Q: A loop proline sits in the site, touched by three binder side chains at once. It belongs to a bacterial bifunctional deaminase-reductase C-terminal domain-containing protein from Actinomycetota, and its partner is a 70-residue minibinder.

The target sequence: MATTASLVLGADGSSTKNGSSQPLSSTADRERFLRRRRDFDCLIIGGQTANSERYLQTPSPLVILSRSRPSLLEKNAQAHWWQMAPADAIARAEKEFGENIGIEAGPSIILELLALGKIDDFELSITPITGGEGLLDIQNLLKNFQEITEELVDGTQFFSCSGPIIKKQK

The starting binder: QNETPEQKARRVAALFMELLGRSLEENRPKLEALYRRAREGGAGGQEEYRIAMRRLVNAVRREHWYLTQD

The predicted pose of the binder on its target:
């Protein structure tokens, strides 16, 4: 039973480039992302990703946490639109769909969940791309976890993080 | 590759039925136990049984999706 979040950043901490996260991706990251996805009982995304063609078909139920009704509801038969806090969405998804939850949302949802200790496993990918927008502090993300392993594959740096520190504080 | 669209549709449907049948058999003891609890536990037990069935079908659909992507 685990909630897993993933995030791709550029080497300077960019979370978007040209207004989206897609340009930051690498082949190595995409392959690992899709491999992890096979085990998720539910995927959770935010409004920033709700219009992506990548979510027109999903292998598991898709929960969308957008403020306005997403067009994806009419295009993906497994899509659900929930207007609730991300932590509440995880709890509901665990009950309704299963215990392995994948968070594929943007930085604001991920940062909120990190602050609450609600991410059990965090997969952070750093590509060599720079000059984007929405810079995040990579070390500040990593210090939320007790266990970190690193791997470099084809120019993409991976951090596999587990053991959220905040869960112990409350 | 010589498969017609009709042949592909038959293969894809047959695979789903095979996966579903296998999953039902593998989960029979769990489903029987939940059904017995549903009869004894009222609304809470019935909801638990419905969730278990939904999760089973979702898992079968997920496996089928991965096996049928080109």
């Amino acid at each position: 039973m685990a909630t897993t979040a993933s995030l791709v950043l550029g080497a300077d901490g960019s979370s978007t480039k040209n207004g989206s996260s897609q340009p930051l991706s690498s082949t190595a990251d995409r392959e690992r992302f899709l491999r992890r996805r096979r085990d998720f009982d539910c995927l959770i995304i935010g409004g920033q990703t709700a219009n992506s063609e990548r979510y027109l078909q999903t292998p598991s139920p898709l929960v969308i946490l957008s403020r306005s009704r997403p067009s994806l509801l009419e295009k993906n038969a497994q899509a659900h639109w929930w207007q609730m806090a991300p932590a509440d969405a995880i709890a509901r998804a665990e009950k309704e769909f299963g215990e392995n939850i994948g968070i594929e949302a943007g930085p604001s949802i991920i940062l909120e969940l990190l602050a609450l200790g609600k991410i059990d496993d965090f997969e952070l990918s750093i590509t060599p791309i720079t000059g984007g927008e929405g810079l995040l502090d990579i070390q500040n993300l990593l210090k939320n976890f007790q266990e970190i392993t690193e791997e470099l594959v084809d120019g993409t740096q991976f951090f596999s993080c587990s053991g959220p520190i905040i869960k112990k504080q409350k | 590759q010589n498969e017609t669209p009709e042949q592909k549709a038959r293969r894809v449907a047959a695979l789903f039925m095979e996966l579903l049948g296998r999953s039902l058999e593998e989960n029979r003891p769990k489903l029987e136990a939940l059904y017995r609890r549903a009869r004894e536990g009222g609304a809470g037990g019935q909801e638990e049984y419905r969730i278990a069935m939904r999760r089973l079908v979702n898992a079968v659909r997920r496996e089928h999706w991965y096996l049928t992507q080109d």

How do they meet?

A: Through the binder's second helix. Its Arg62, Trp65 and Tyr66 gather around that proline, target Pro59, and its Asn58 rests on target Pro61. Binder Ile51, Arg54 and Arg55 face the target's helical stretch from Glu94 to Phe97. All structures and binding changes here are computational predictions, not experimental observations.

Q: Is the binder mutant Arg61→Met an improvement or a regression over the start?

A: Neither; its predicted binding is on par. Arginine only grazes target Gln78, while methionine packs against it. The closer contact brings no evident benefit, and the start remains the running best.

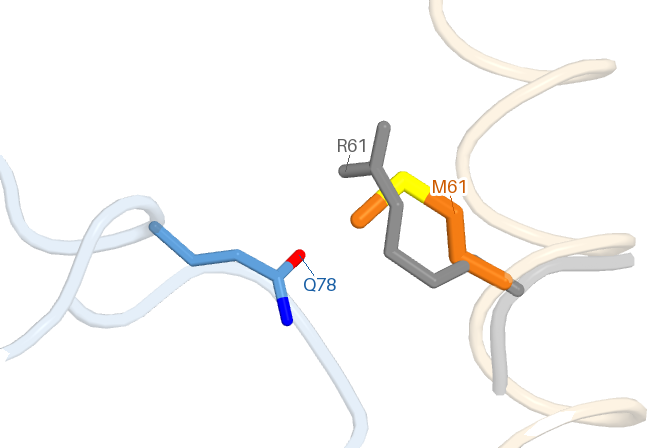
Binder Arg61→Met beside target Gln78, with the old side chain gray, the new one orange and the target blue. The close-ups each come from a single predicted structure, whose polar contacts are dashed; a bond that most other predictions lack is treated as absent in the text.

Q: Should Tyr66→Arg be avoided?

A: Yes, predicted binding drops sharply. The tyrosine lies against target Arg38 and Pro59, and the mutant cannot be placed reliably on the target. Losing the ring and bringing a positive charge near Arg38 may both hurt.

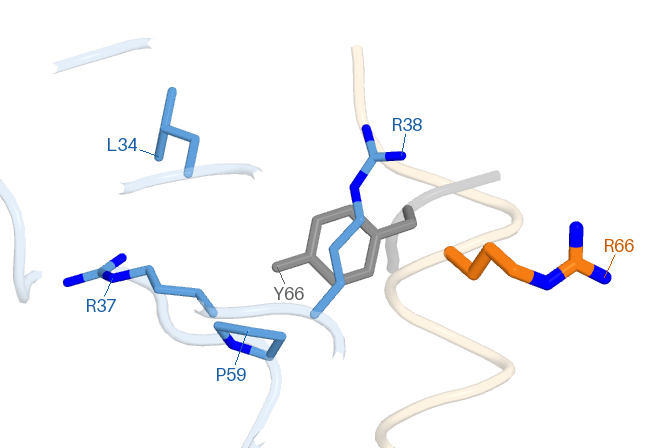
Binder Tyr66→Arg with target Leu34, Arg37, Arg38 and Pro59.

Q: Is the combination of Arg61→Val, Arg62→Lys and Tyr66→Ala favourable for binding?

A: No, it is predicted to be highly unfavourable, with no dependable bound structure. Alanine cannot supply the ring that covers target Arg38 and Pro59, which is a plausible cause, but the three edits share one result. None is kept from this mutant.

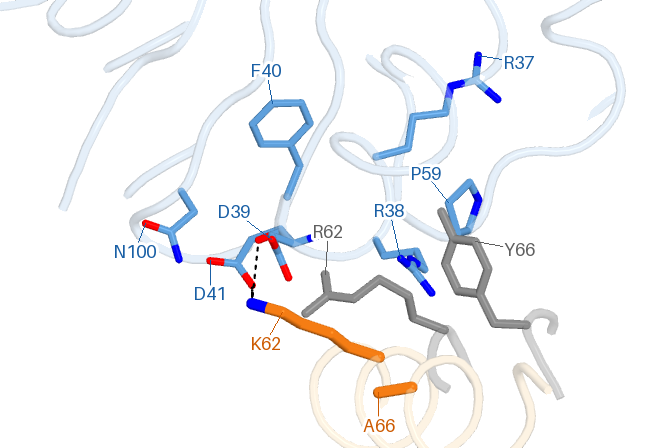
Binder Arg62→Lys and Tyr66→Ala near target Arg37 through Asp41 and Pro59.

Q: Does Arg62→Lys alone favour binding or disfavour it?

A: It favours it in the model, and becomes the running best. Arginine hydrogen-bonds to the backbone of target Arg38 and Phe40, packs against Pro59 and forms a salt bridge with Asp41. Lysine keeps all but the salt bridge, and binder Arg55 also loses touch with target Gly98. Lost contacts do not explain a gain, though the compact ammonium group may suit the backbone oxygens better. The preceding triple's setback therefore seems to involve its other edits.

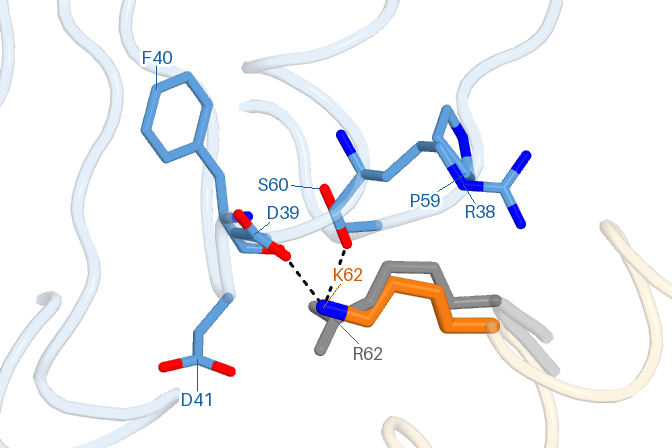
Binder Arg62→Lys with target Arg38, Phe40, Asp41 and Pro59.

Q: Following Lys62→Tyr, how does the binder compare with the running best?

A: It is predicted to bind far worse, and no convincing complex emerges. A rigid, neutral ring probably cannot reproduce the way lysine reaches past target Pro59 to the backbone of Arg38 and Phe40.

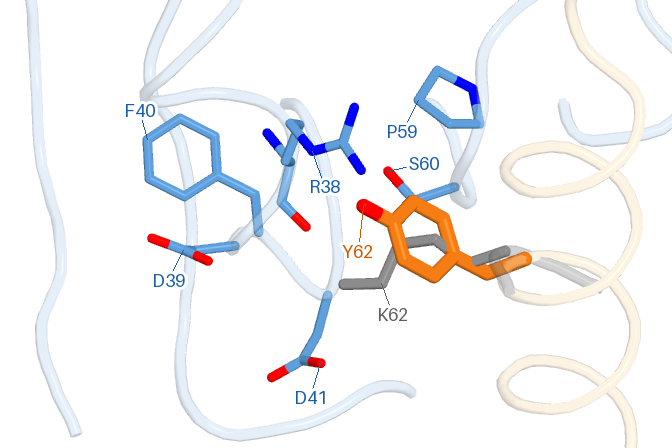
Binder Lys62→Tyr laid onto the earlier pose, near target Arg38, Phe40 and Pro59.

Q: Does the mutant with Arg55→Ala, Asn58→Leu and Lys62→Glu show enhanced affinity?

A: No, predicted affinity is greatly diminished, and its placement is uncertain. Alanine cannot make binder Arg55's hydrogen bonds to the backbone of target Glu94 and Lys95. Leucine alters the contact with target Pro61, and glutamate would put a negative charge near target Asp41. Any of these could contribute.

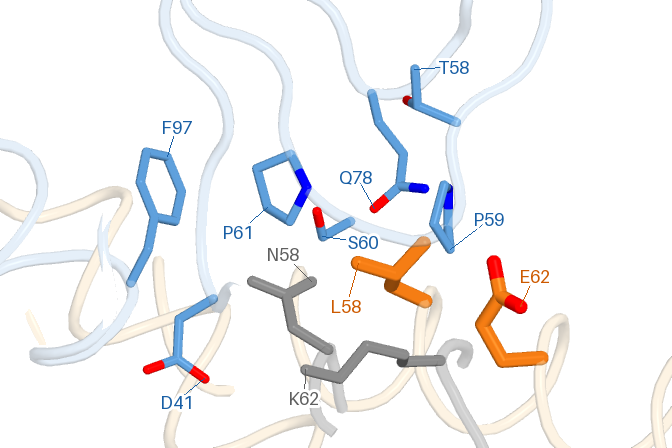
Binder Lys62→Glu and Asn58→Leu laid onto the earlier pose, near target Asp41, Pro59 and Pro61.

Q: Are Arg54→Lys, Arg55→Glu and Tyr66→Lys together an improvement or a regression?

A: A large predicted regression, without a trustworthy pose. In the running best, both arginines lean on target Phe97, and binder Arg54 pairs with target Glu96. Lysine at binder position 54 preserves the charge, but glutamate at 55 cannot donate arginine's hydrogen bonds, and position 66 again loses its ring. Their effects cannot be separated.

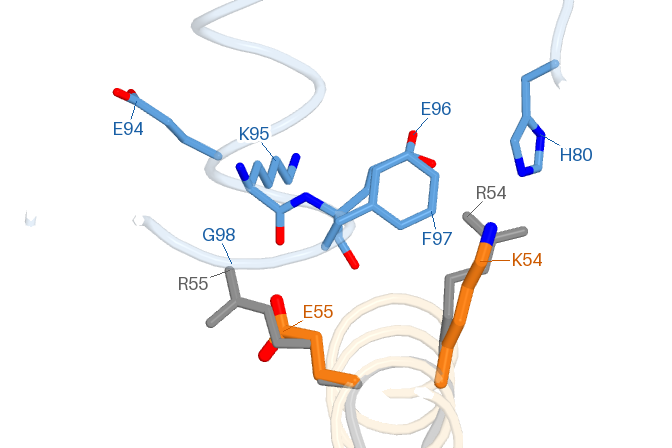
Binder Arg55→Glu and Arg54→Lys laid onto the earlier pose, near target Glu94 through Gly98.

Q: Should the combination of Lys62→Trp, Trp65→Thr and Tyr66→Gln be avoided?

A: Yes, modelled binding falls steeply, and the new contacts cannot be assigned. All three side chains around target Pro59 change. A bulky ring replaces the slender lysine while two aromatic residues become smaller and polar, so both crowding and lost packing are possible.

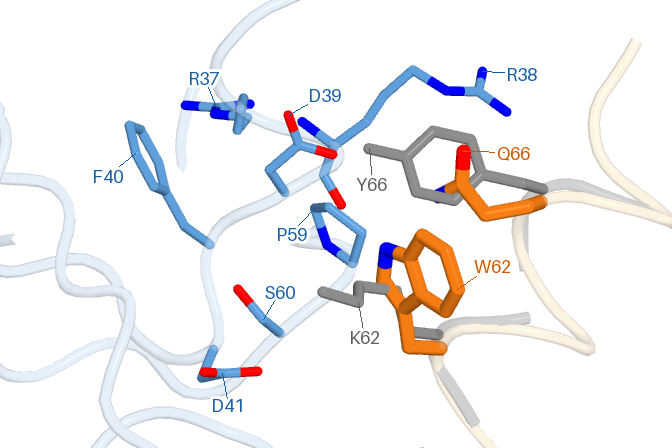
Binder Lys62→Trp and Tyr66→Gln laid onto the earlier pose, near target Arg38, Phe40 and Pro59.

Q: Is Arg50→Thr a favourable change?

A: It is predicted to be neutral, neither favourable nor harmful. Neither residue at this second-helix position holds a lasting contact with the target. A salt bridge appears between binder Glu47 and target Lys95 without a net benefit, and Arg50 stays.

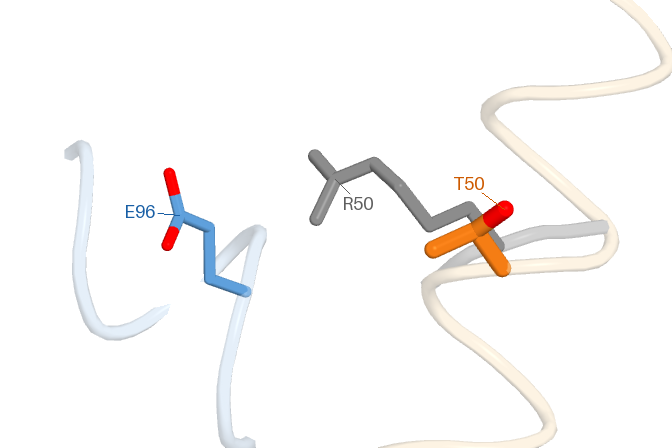
Binder Arg50→Thr with target Glu96.

Q: Does Lys62→His favour binding or disfavour it?

A: It strongly disfavours it in the prediction, which gives no settled arrangement. Histidine can donate hydrogen bonds, but it is shorter than lysine and mostly uncharged, so it may fail to engage the backbone of target Arg38 and Phe40.

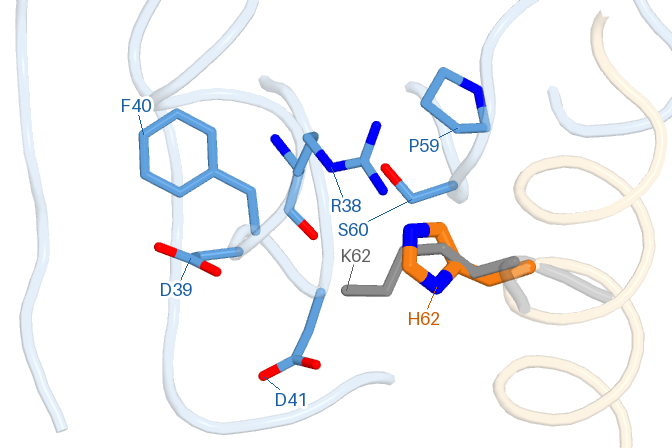
Binder Lys62→His laid onto the earlier pose, near target Arg38, Phe40 and Pro59.

Q: Following Trp65→Val, how does the binder compare with the running best?

A: It is expected to bind far worse. Tryptophan spreads across target Gln57, Thr58 and Pro59, whereas the mutant has no reliable fit. A short, branched side chain probably cannot cover that loop, even though it is hydrophobic.

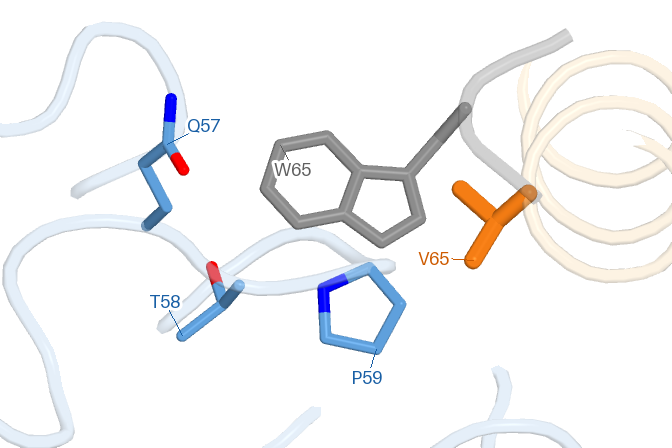
Binder Trp65→Val with target Gln57, Thr58 and Pro59.

Q: Does the Val57→Phe mutant show enhanced affinity?

A: No, computed affinity is comparable. This position lies on the binder's second helix, but neither side chain consistently reaches the target. Binder Arg61 gains a hydrogen bond and packing with target Gln78, and once more contact there brings no clear advantage. The edit is left behind.

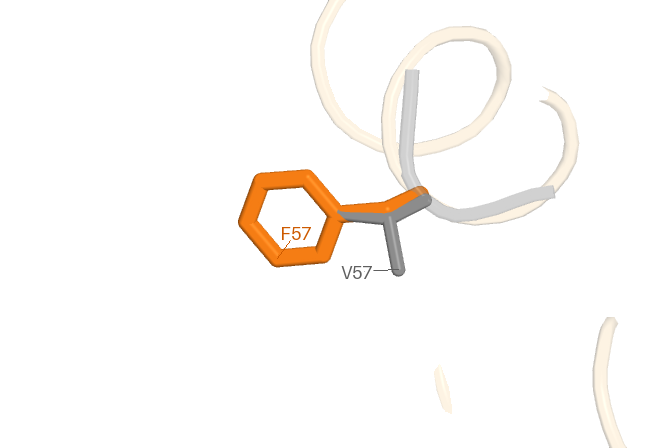
Binder Val57→Phe, with no target residue close enough to be drawn.

Q: Is Trp65→Tyr an improvement or a regression?

A: A predicted improvement, and it joins Lys62 in the running best. Tyrosine rests on the same target residues as tryptophan: Gln57, Thr58 and Pro59. Taken with the valine result, this suggests that the loop suits a flat aromatic face, a common partner for proline. The contacts do not show why the smaller ring does better.

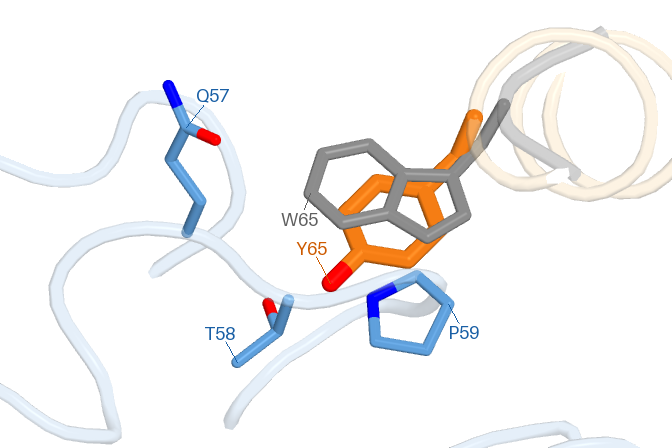
Binder Trp65→Tyr with target Gln57, Thr58 and Pro59.

Q: Should the combination of Gln1→Ser, Arg54→Thr and His64→Thr be avoided?

A: No, it boosts predicted binding, and all three edits enter the running best. Binder Thr54 still touches target Phe97 but gives up the salt bridge to Glu96. Binder Arg50 now supplies that bridge, although binder Glu47 also comes near Glu96, a pairing of like charges. Binder positions 1, in a loop, and 64, in the second helix, make no persistent target contact before or after. No single edit can take the credit.

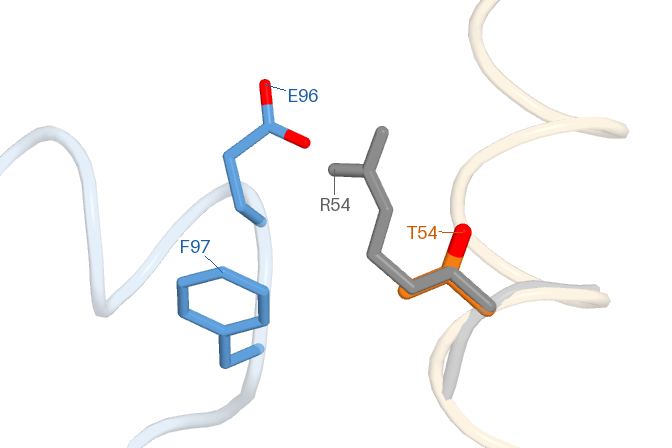
Binder Arg54→Thr with target Glu96 and Phe97.

Q: Are Lys30→Arg, Glu40→Arg and Glu47→Asp favourable together?

A: They are neutral in the model. Binder positions 30 and 40, in the first helix, have no stable target contact in either form. The shorter Asp47 is no longer close to target Glu96 and just brushes Lys95. Easing that possible repulsion yields no evident gain in this combination, so the running best stands.

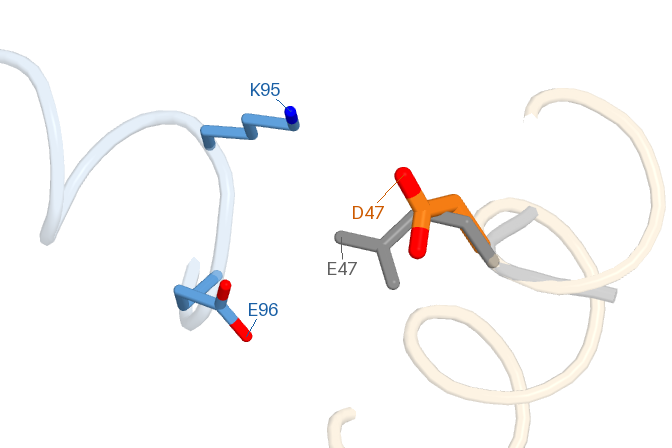
Binder Glu47→Asp with target Lys95 and Glu96.

Q: Does Lys62→Ser favour binding or disfavour it?

A: It heavily disfavours predicted binding, leaving no well-defined complex. Serine is probably too short to replace lysine's bonds to target Arg38 and Phe40 or its packing against Pro59. Since small and bulky replacements both fare badly, the position seems to need reach and a positive tip together.

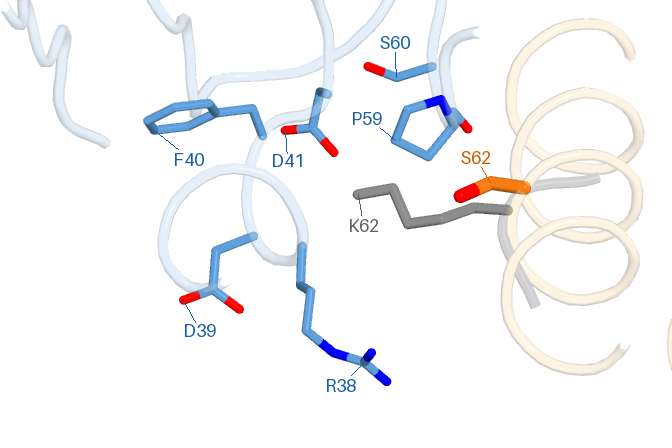
Binder Lys62→Ser laid onto the earlier pose, near target Arg38, Phe40 and Pro59.

Q: Which design ranks best overall?

A: The one carrying Gln1→Ser, Arg54→Thr, Arg62→Lys, His64→Thr and Trp65→Tyr. It is predicted to bind far better than the start, and its interface is modelled with confidence.

Its sequence: SNETPEQKARRVAALFMELLGRSLEENRPKLEALYRRAREGGAGGQEEYRIAMTRLVNAVRKETYYLTQD

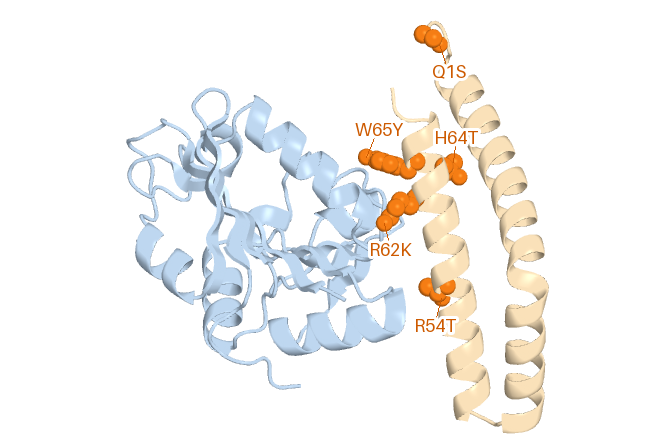
The whole final complex, with the target pale blue, the binder pale orange and side chains that differ from the start as orange spheres.

Q: What does this target want from a binder?

A: The predictions favour a helix presenting positions 62, 65 and 66 around target Pro59. At 62 they favour a long, flexible, positive side chain that bonds to the backbone of target Arg38 and Phe40, with lysine ahead of arginine. At 65 they favour an aromatic ring, with tyrosine ahead of tryptophan. At 66 they favour keeping tyrosine, though arginine is the only replacement examined alone.

Further along, the best model sets binder Ile51 on target Lys95, binder Thr54 on target Phe97 and binder Asn58 on target Pro61. Binder Arg55 bonds to the backbone of target Glu94 and Lys95, and binder Arg50 pairs with target Glu96. The individual worth of these contacts is less certain.

The predictions argue against tyrosine, histidine or serine at binder position 62, valine at 65 and arginine at 66, and they show no clear reward for added contact with target Gln78.